# Shaping a nanobody against a YigZ family protein

This site on a YigZ family protein asks a binder to handle several kinds of chemistry at once. Acidic and basic side chains lie beside methionine, leucine and aromatic rings, spread over a helix, several strands and their connecting loops. Covering the nonpolar groups is generally favorable, but any polar group covered along with them gives up water and needs a new partner.

Target sequence: MTDSVKPEKPYVTLGGEGTATIEEKRSEFIGYAAHVQDETEAQSFVRRIKAKHHDARHNVYAYVLGDTVQRYSDDGEPQGTAGIPVLDVLRKSGVTDACIVVTRYFGGILLGAGGLVRAYTAAAKAALDAAGTLTMERYAELRLRLSYADYQKLSAKLASLGATVDAVDFGGEVTLDVALKATAKDRFADAVRELFAGRVPVEARGERYDAR

Starting nanobody: QVQLQESGGGLVQAGGSLRLSCAASGRTFGVRGMGWFRQAPGKEREFVATIYSTGYVTYYTDSVKGRFTISRDNAKNTVYLQMNSLKPDDTAVYYCAALPPRRKDVRNPAEYAYWGQGTQVTVSS

Modelled complex:
């Protein structure tokens, strides 16, 4: 459900870098997939692969960033046979913040347009599968200032409330920084209010994406 | 949770070199980048260098350009800071930090969610 969670929704990206090789009629298609988060990163990844394969005639690529940015390049292949198939692999997989490069070494036998579409699709999909996927979720970052006694009480309940500790500072009072899924923020705040009869405020410090 | 552990600090004479390492463990994929900050006594923590997870996008503060090189080993989830031509002004506690997904300002320590404990670098005249 792409539009149901506000302010922030989970997204799926690549779990790492992936590489795979497909051979079709002696042509070699080498797919590279990586997690990238803006055009600078995507362009840097493409340049790395092009440098590695400086003697290849084609370094086809596509990337998707956020909800709106999609780019591709045929890098000298016939229009519609390379870049769009690679982009379609990204679209159909439901990933974002991802880039795929497919390097081709010609093997002496022409594939035709259908063969190119099939080979680029296969190489891109194999590289994506090799990278794996990762769901990124929104986490709330919260701060509490507690007496030592209140800290002992809340500390015992953190796991059941889905909270993990980012930091603890033991001074005149205890400063406790926790993170928990954004969807559990209100439940956590309600539990703290109940536990301490409203004496302990819950301060929002920010939010971050992190792996589910 | 991402956990960061620095190593490689120490005492070195001016003009010398040190290599800092930062090993990341836990749920390490998904971070946008990892980098280094440093803090001298009585000063605010300052940005040194950051490398994005792709390994080819790097940022440096001006005072270390040409002397420090940040790099990463994806297989080991480790980031390195090679520090050459060290100066007494480089003396500080060096902290490794990791930038969560979609954070944009790599030079701002508030953008980093995960921090190491720090390693001391001392450059003597």

Every structure and every change in binding described here comes from computation, and none has been measured. Residues are numbered sequentially along each chain, without an antibody numbering scheme.

In the starting model, all three binding loops of the nanobody reach the target. In CDR1, Phe29 rests on the target's Gly15 and Leu134, while Arg32 forms salt bridges with its Asp38 and Glu41. CDR2 lies against the helix that carries Glu41 and Arg48. In CDR3, Pro101 sits on the target's Met136 and Tyr209, and Arg102 and Arg103 pair with its Asp97 and Glu141, respectively. Each variant is made from the template, meaning the best design so far, and is compared with it.

1. Val57 to Glu, in CDR2, leaves predicted affinity about the same. The valine leans on the target's Glu41, whereas the glutamate lies against the target's Ser44 and hydrogen-bonds to it. Elsewhere, the binder's Thr54 gains contact with the target's Phe45, while the binder's Tyr114 loses its hold on the target's Arg208. The gains and losses appear to cancel, and the template is unchanged.

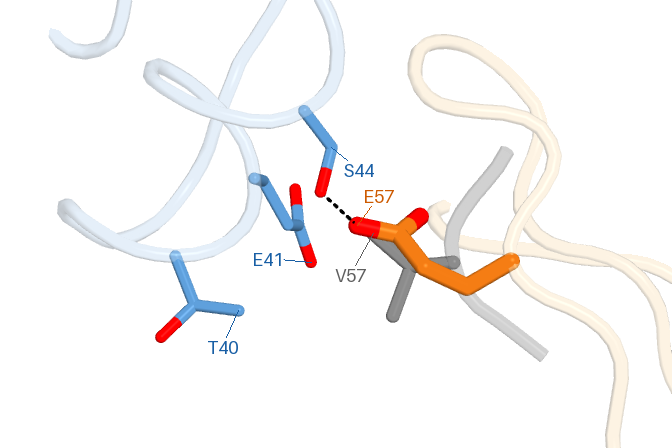
Val57 to Glu, with the old side chain in gray, the new one in orange, and the target's Thr40, Glu41 and Ser44 in blue. Here and below, any dashes link polar atoms that lie close in one sampled model; the text follows the consensus of the predictions, so the two can differ.

2. Gly30 to Asp, in CDR1, comes out far behind in the prediction. The glycine only brushes the target's His35, Gln37, Leu134 and Met136, and the variant cannot be placed reliably on the target. A plausible reading is that this partly nonpolar spot has little room for a side chain, especially a charged one that must shed water. Gly30 stays.

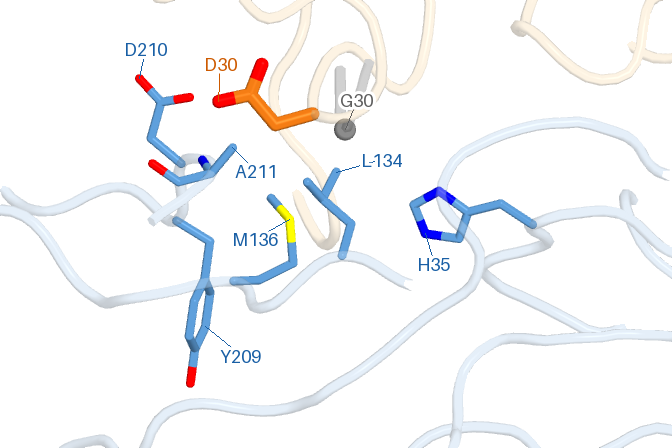
Gly30 to Asp, with the variant laid onto the template's pose near the target's His35, Leu134, Met136 and Asp210.

3. Thr54 to Asn, in CDR2, gives a poorer predicted binder. The threonine makes only glancing contact with the target's Glu17, His35, Val36, Glu41 and Arg48, yet with asparagine the binding arrangement becomes uncertain. Threonine's branched shape, bearing both a methyl and a hydroxyl, may suit this mixed surface better than an amide, though such light contacts do not settle the cause. The template keeps Thr54.

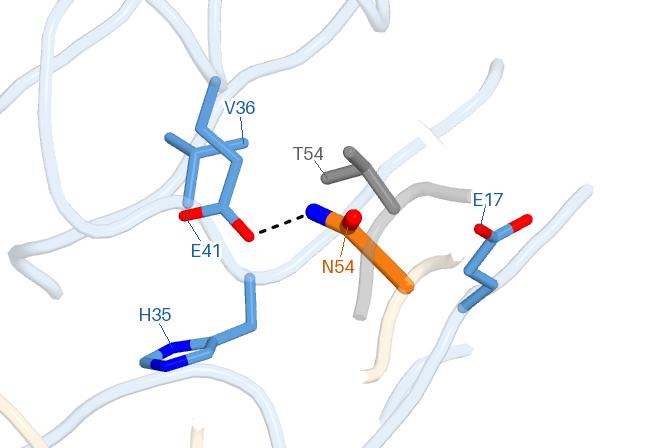
Thr54 to Asn beside the target's Glu17, His35, Val36 and Glu41.

4. Tyr56 to Ile, also in CDR2, comes out level in the prediction. The tyrosine lies against the target's Arg48, and isoleucine keeps that contact while also reaching Ser44. A hydrogen bond from the binder's framework residue Gln1 to the target's Thr164 disappears. An aromatic ring seems unnecessary for covering this part of the helix, but the replacement offers no advantage and is set aside.

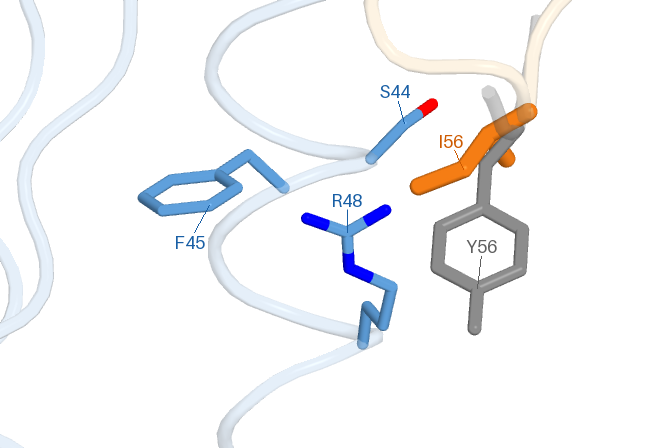
Tyr56 to Ile with the target's Ser44, Phe45 and Arg48.

5. With Val57 to Tyr, predicted affinity falls steeply. The valine's contact with the target's Glu41 gives way to a complex too uncertain to interpret. Since flexible glutamate is tolerated here, the likely difficulty is fitting a large, rigid ring against the helix. The template retains valine.

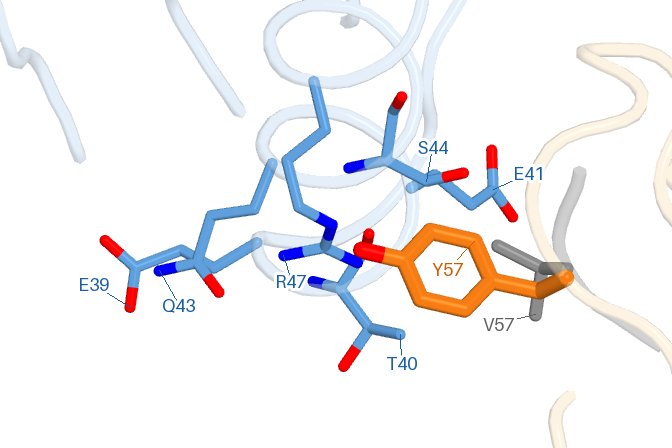
Val57 to Tyr, with the variant laid onto the template's pose near the target's Thr40, Glu41, Gln43 and Ser44.

6. Phe29 to Asn, in CDR1, comes out ahead in the prediction. Phenylalanine touches the target's Gly15 and Leu134, and the smaller asparagine keeps only Leu134. The gains appear elsewhere: the binder's Arg27 hydrogen-bonds to the backbone of the target's Arg212, and the binder's Tyr56 meets the target's Phe45. Removing the ring may let the loop settle differently in this template, so the benefit could be indirect. This variant becomes the template.

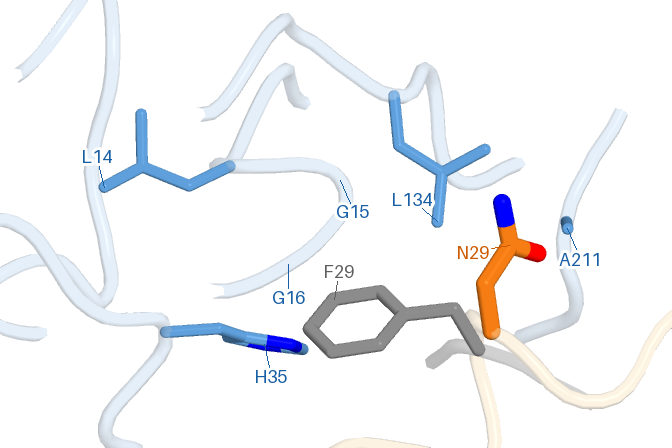
Phe29 to Asn among the target's Gly15, His35, Leu134 and Ala211.

7. Arg27 to Glu, in CDR1, makes a much poorer predicted binder. In the template, the arginine hydrogen-bonds to the backbone of the target's Ala211 and Arg212, and with glutamate no dependable bound arrangement emerges. Arginine can donate hydrogen bonds to backbone oxygens, which a carboxylate cannot do, and the target's nearby Asp210 may also repel the new charge. Arg27 is kept.

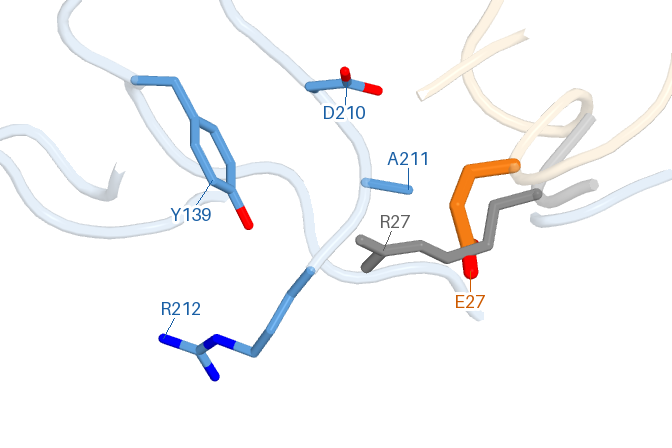
Arg27 to Glu near the target's Tyr139, Asp210, Ala211 and Arg212.

8. With Arg32 to Tyr, in CDR1, predicted affinity rises sharply. The arginine touches the target's Gln37 and forms salt bridges with Asp38 and Glu41, whereas the tyrosine lies against His35, Gln37 and Met136. The binder's Tyr52 now contacts the target's Gln37 and Asp38 and hydrogen-bonds to the latter, although the binder's Arg103 loses its salt bridge to the target's Glu141. Exposed salt bridges often yield little, because water already satisfies both charges. The ring probably gains more by covering surface, while Tyr52 gives Asp38 another partner. Tyr32 joins Asn29 in the template.

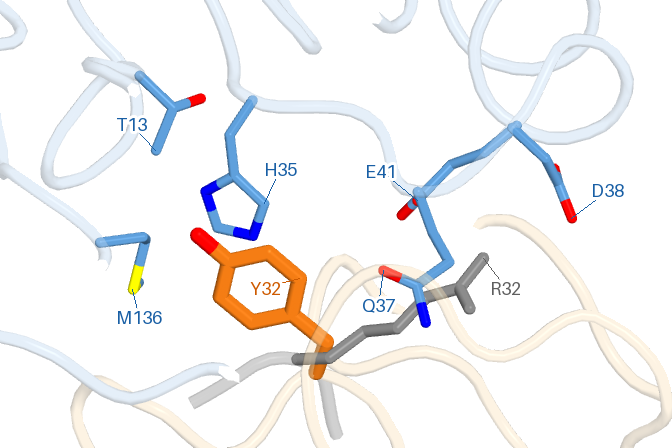
Arg32 to Tyr with the target's His35, Gln37, Asp38, Glu41 and Met136.

9. Pro101 to Val, in CDR3, falls far behind in the prediction. Proline nestles against the target's Met136 and Tyr209, and the valine variant has no trustworthy placement. Valine is also nonpolar and similar in size, which suggests that the shape of the proline ring, or its restraint on the backbone, is what matters. The replacement is dropped.

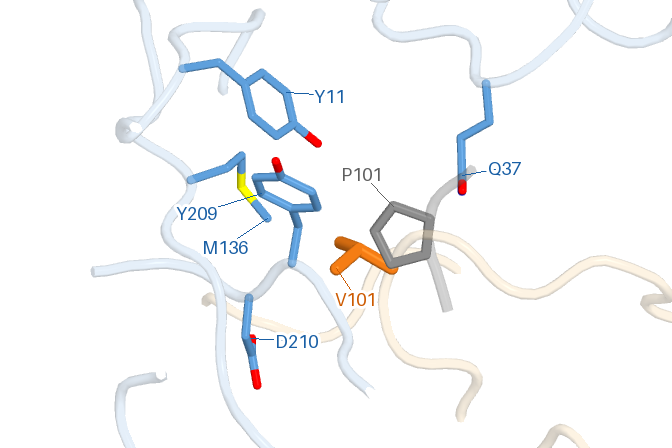
Pro101 to Val beside the target's Tyr11, Gln37, Met136 and Tyr209.

10. Pro101 to Ser lowers predicted affinity greatly. Here too the complex is uncertain, so no contacts can be assigned in place of those with the target's Met136 and Tyr209. Serine is small, making excess bulk an unlikely common cause. Both results fit a need for the ring itself, and Pro101 remains.

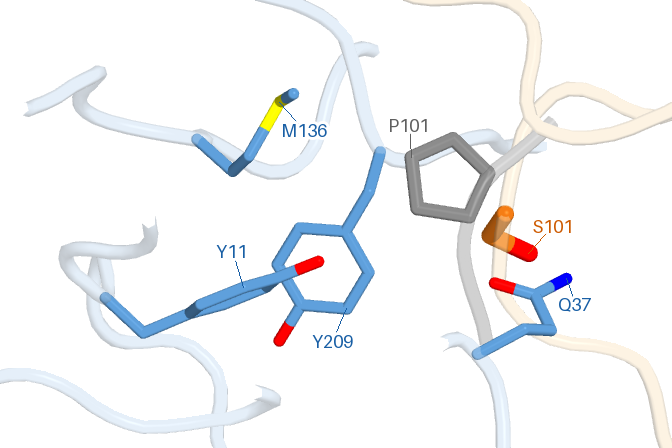
Pro101 to Ser, with the variant laid onto the template's pose near the target's Tyr11, Gln37, Met136 and Tyr209.

11. Val57 to Asn yields a better predicted binder. In the current template, valine touches the target's Thr40 and Glu41. Asparagine preserves both contacts and adds hydrogen bonds to Ser44 and the backbone of Thr40. Its CDR2 neighbors adjust too: Ser53 bonds to the target's His35 and Glu41, and Thr54 trades a bond to Glu41 for one to the His35 backbone, while Tyr56 leaves the target's Phe45. A short, neutral amide seems to suit this spot beside an acid better than glutamate or bulky tyrosine, though those were tried on an earlier template. Asn57 is carried forward.

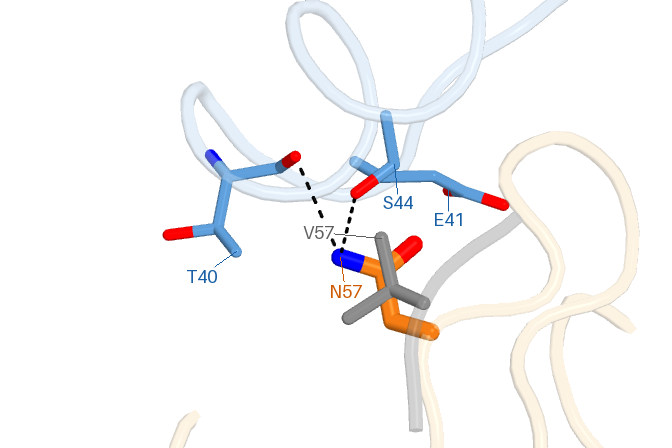
Val57 to Asn with the target's Thr40, Glu41 and Ser44.

12. Pro101 to Val, now on the template containing Asn57, again comes out far behind in the prediction. Proline still rests on the target's Met136 and Tyr209, and valine again leaves the binder's position unresolved. The added hydrogen bonds in CDR2 apparently cannot compensate for disturbing CDR3, so the template stands.

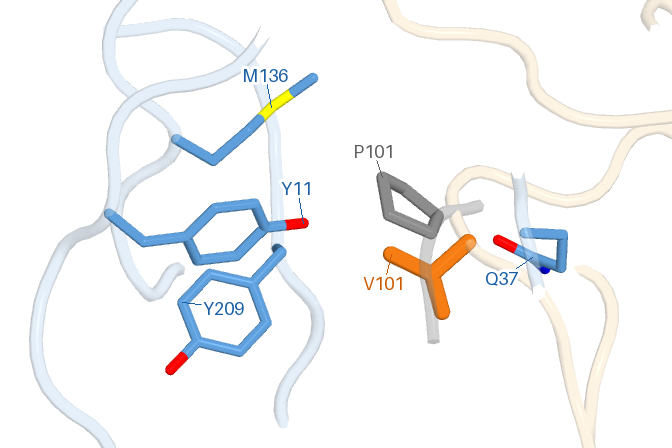
Pro101 to Val, with the variant laid onto the template's pose beside the target's Tyr11, Gln37, Met136 and Tyr209.

13. Asn29 to Phe, which restores the starting residue, leaves predicted affinity essentially unchanged. Asparagine touches the target's Leu134 and Ala211, while phenylalanine finds no lasting contact. The binder's Thr28 takes over both partners and its Val31 reaches the target's Gly15, but its Arg27 and Tyr32 give up some contacts. The loop seems able to rearrange around either residue, so the earlier advantage of asparagine may depend on the surrounding sequence. Asn29 stays in the template.

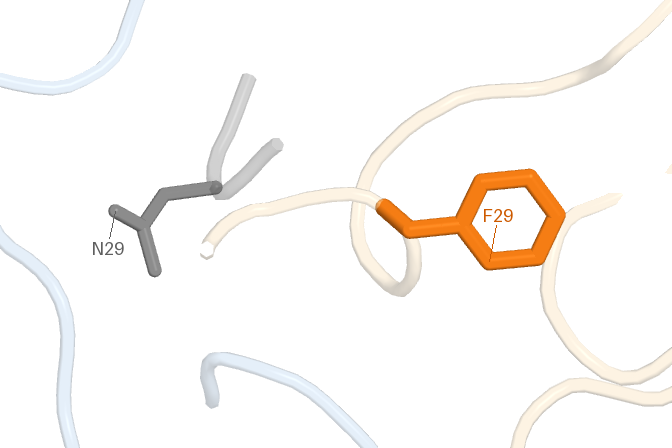
Asn29 to Phe, with the old binder laid onto the new pose and no target residue close enough to be drawn.

14. With Arg102 to His, in CDR3, predicted affinity falls. Arginine lies along the target's Tyr11 and Tyr209, forms a salt bridge with Asp97, and bonds through its own backbone to Gln37. Histidine keeps the backbone bond and the Tyr209 contact, and hydrogen-bonds to Tyr11, but the salt bridge is gone. The binder's Tyr52 also loses its contacts with the target's Gln37, Asp38 and Glu41. Being shorter and mostly neutral, histidine probably cannot both span the rings and pair with the acid. Arg102 is retained.

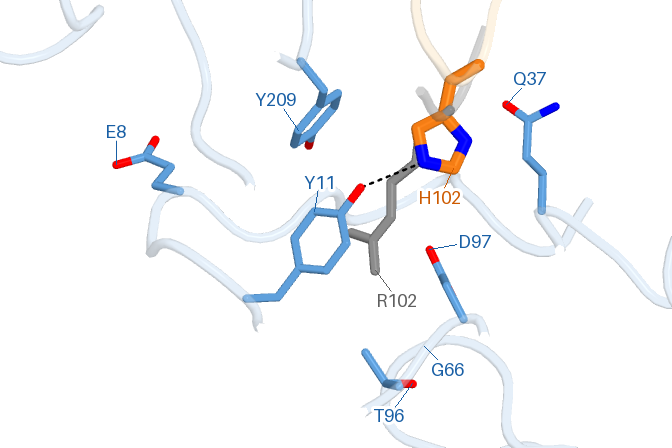
Arg102 to His among the target's Tyr11, Gln37, Asp97 and Tyr209.

15. Arg103 to His, also in CDR3, comes out behind in the prediction. Arginine hydrogen-bonds to the backbone of the target's Glu207, whereas histidine merely grazes Gln37. The binder's Tyr32 exchanges the target's Met136 for new contacts with Val36, Gln37 and Glu41, and the binder's Tyr52 loses its Gln37 contact and Asp38 bond. Arginine's reach may help hold the whole binder in register, even without its original salt bridge. The template keeps Arg103.

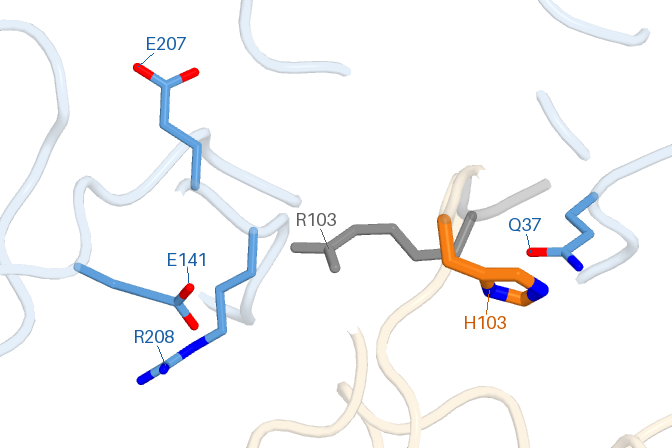
Arg103 to His near the target's Gln37, Glu141, Glu207 and Arg208.

16. Gly55 to Leu, in CDR2, is a far poorer predicted binder. The glycine backbone hydrogen-bonds to the target's Glu41, and leucine loses that bond while pressing against Val36, Glu41 and Phe45. The binder's Tyr32 shifts from the target's Met136 to Glu41, and the binder's Tyr52 loses its Gln37 contact and Asp38 bond, although Gln1 of the framework gains a bond to the target's Thr164. The added bulk probably disrupts a closely fitted polar network, at a cost that the new contacts cannot repay. Gly55 stays.

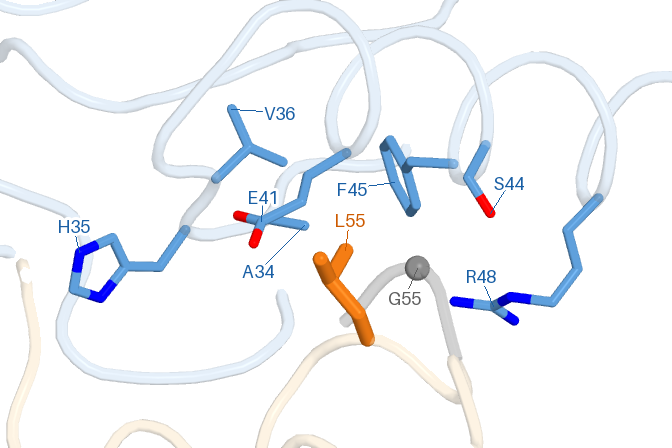
Gly55 to Leu with the target's Val36, Glu41, Phe45 and Arg48.

The best design overall carries Phe29 to Asn, Arg32 to Tyr and Val57 to Asn. It comes out far ahead of the starting nanobody in the prediction, and its interface is modelled with confidence.

Final nanobody: QVQLQESGGGLVQAGGSLRLSCAASGRTNGVYGMGWFRQAPGKEREFVATIYSTGYNTYYTDSVKGRFTISRDNAKNTVYLQMNSLKPDDTAVYYCAALPPRRKDVRNPAEYAYWGQGTQVTVSS

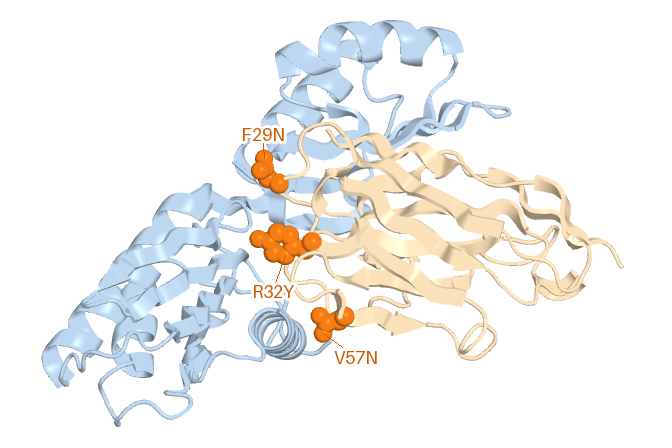
The whole final complex, with the target in pale blue, the binder in pale orange, and the side chains that differ from the start as orange spheres.

Against this target, the predictions favor a binder that covers the patch around the target's Met136 with rings: tyrosine at binder position 32, which brings the largest predicted gain, and proline at 101. Along the helix, they favor a compact, polar CDR2, with Ser53, Thr54 and Gly55 bonding around the target's His35 and Glu41, and Asn57 reaching its Thr40 and Ser44. The binder's Tyr52 supplies a partner for the target's Asp38. Arginine is preferred at binder positions 27 and 103, where it reaches the target's backbone, and at 102, where it lies on aromatic rings and pairs with the target's Asp97.

Binder position 56 accepts isoleucine, and position 29 accepts either asparagine or phenylalanine once the other replacements are present. The predictions disfavor acids at 27 and 30, asparagine at 54, bulky side chains at 55 and 57, valine or serine at 101, and histidine at 102 or 103. They also counsel care with the small residues close to the target, which can matter far more than their sparse contacts suggest.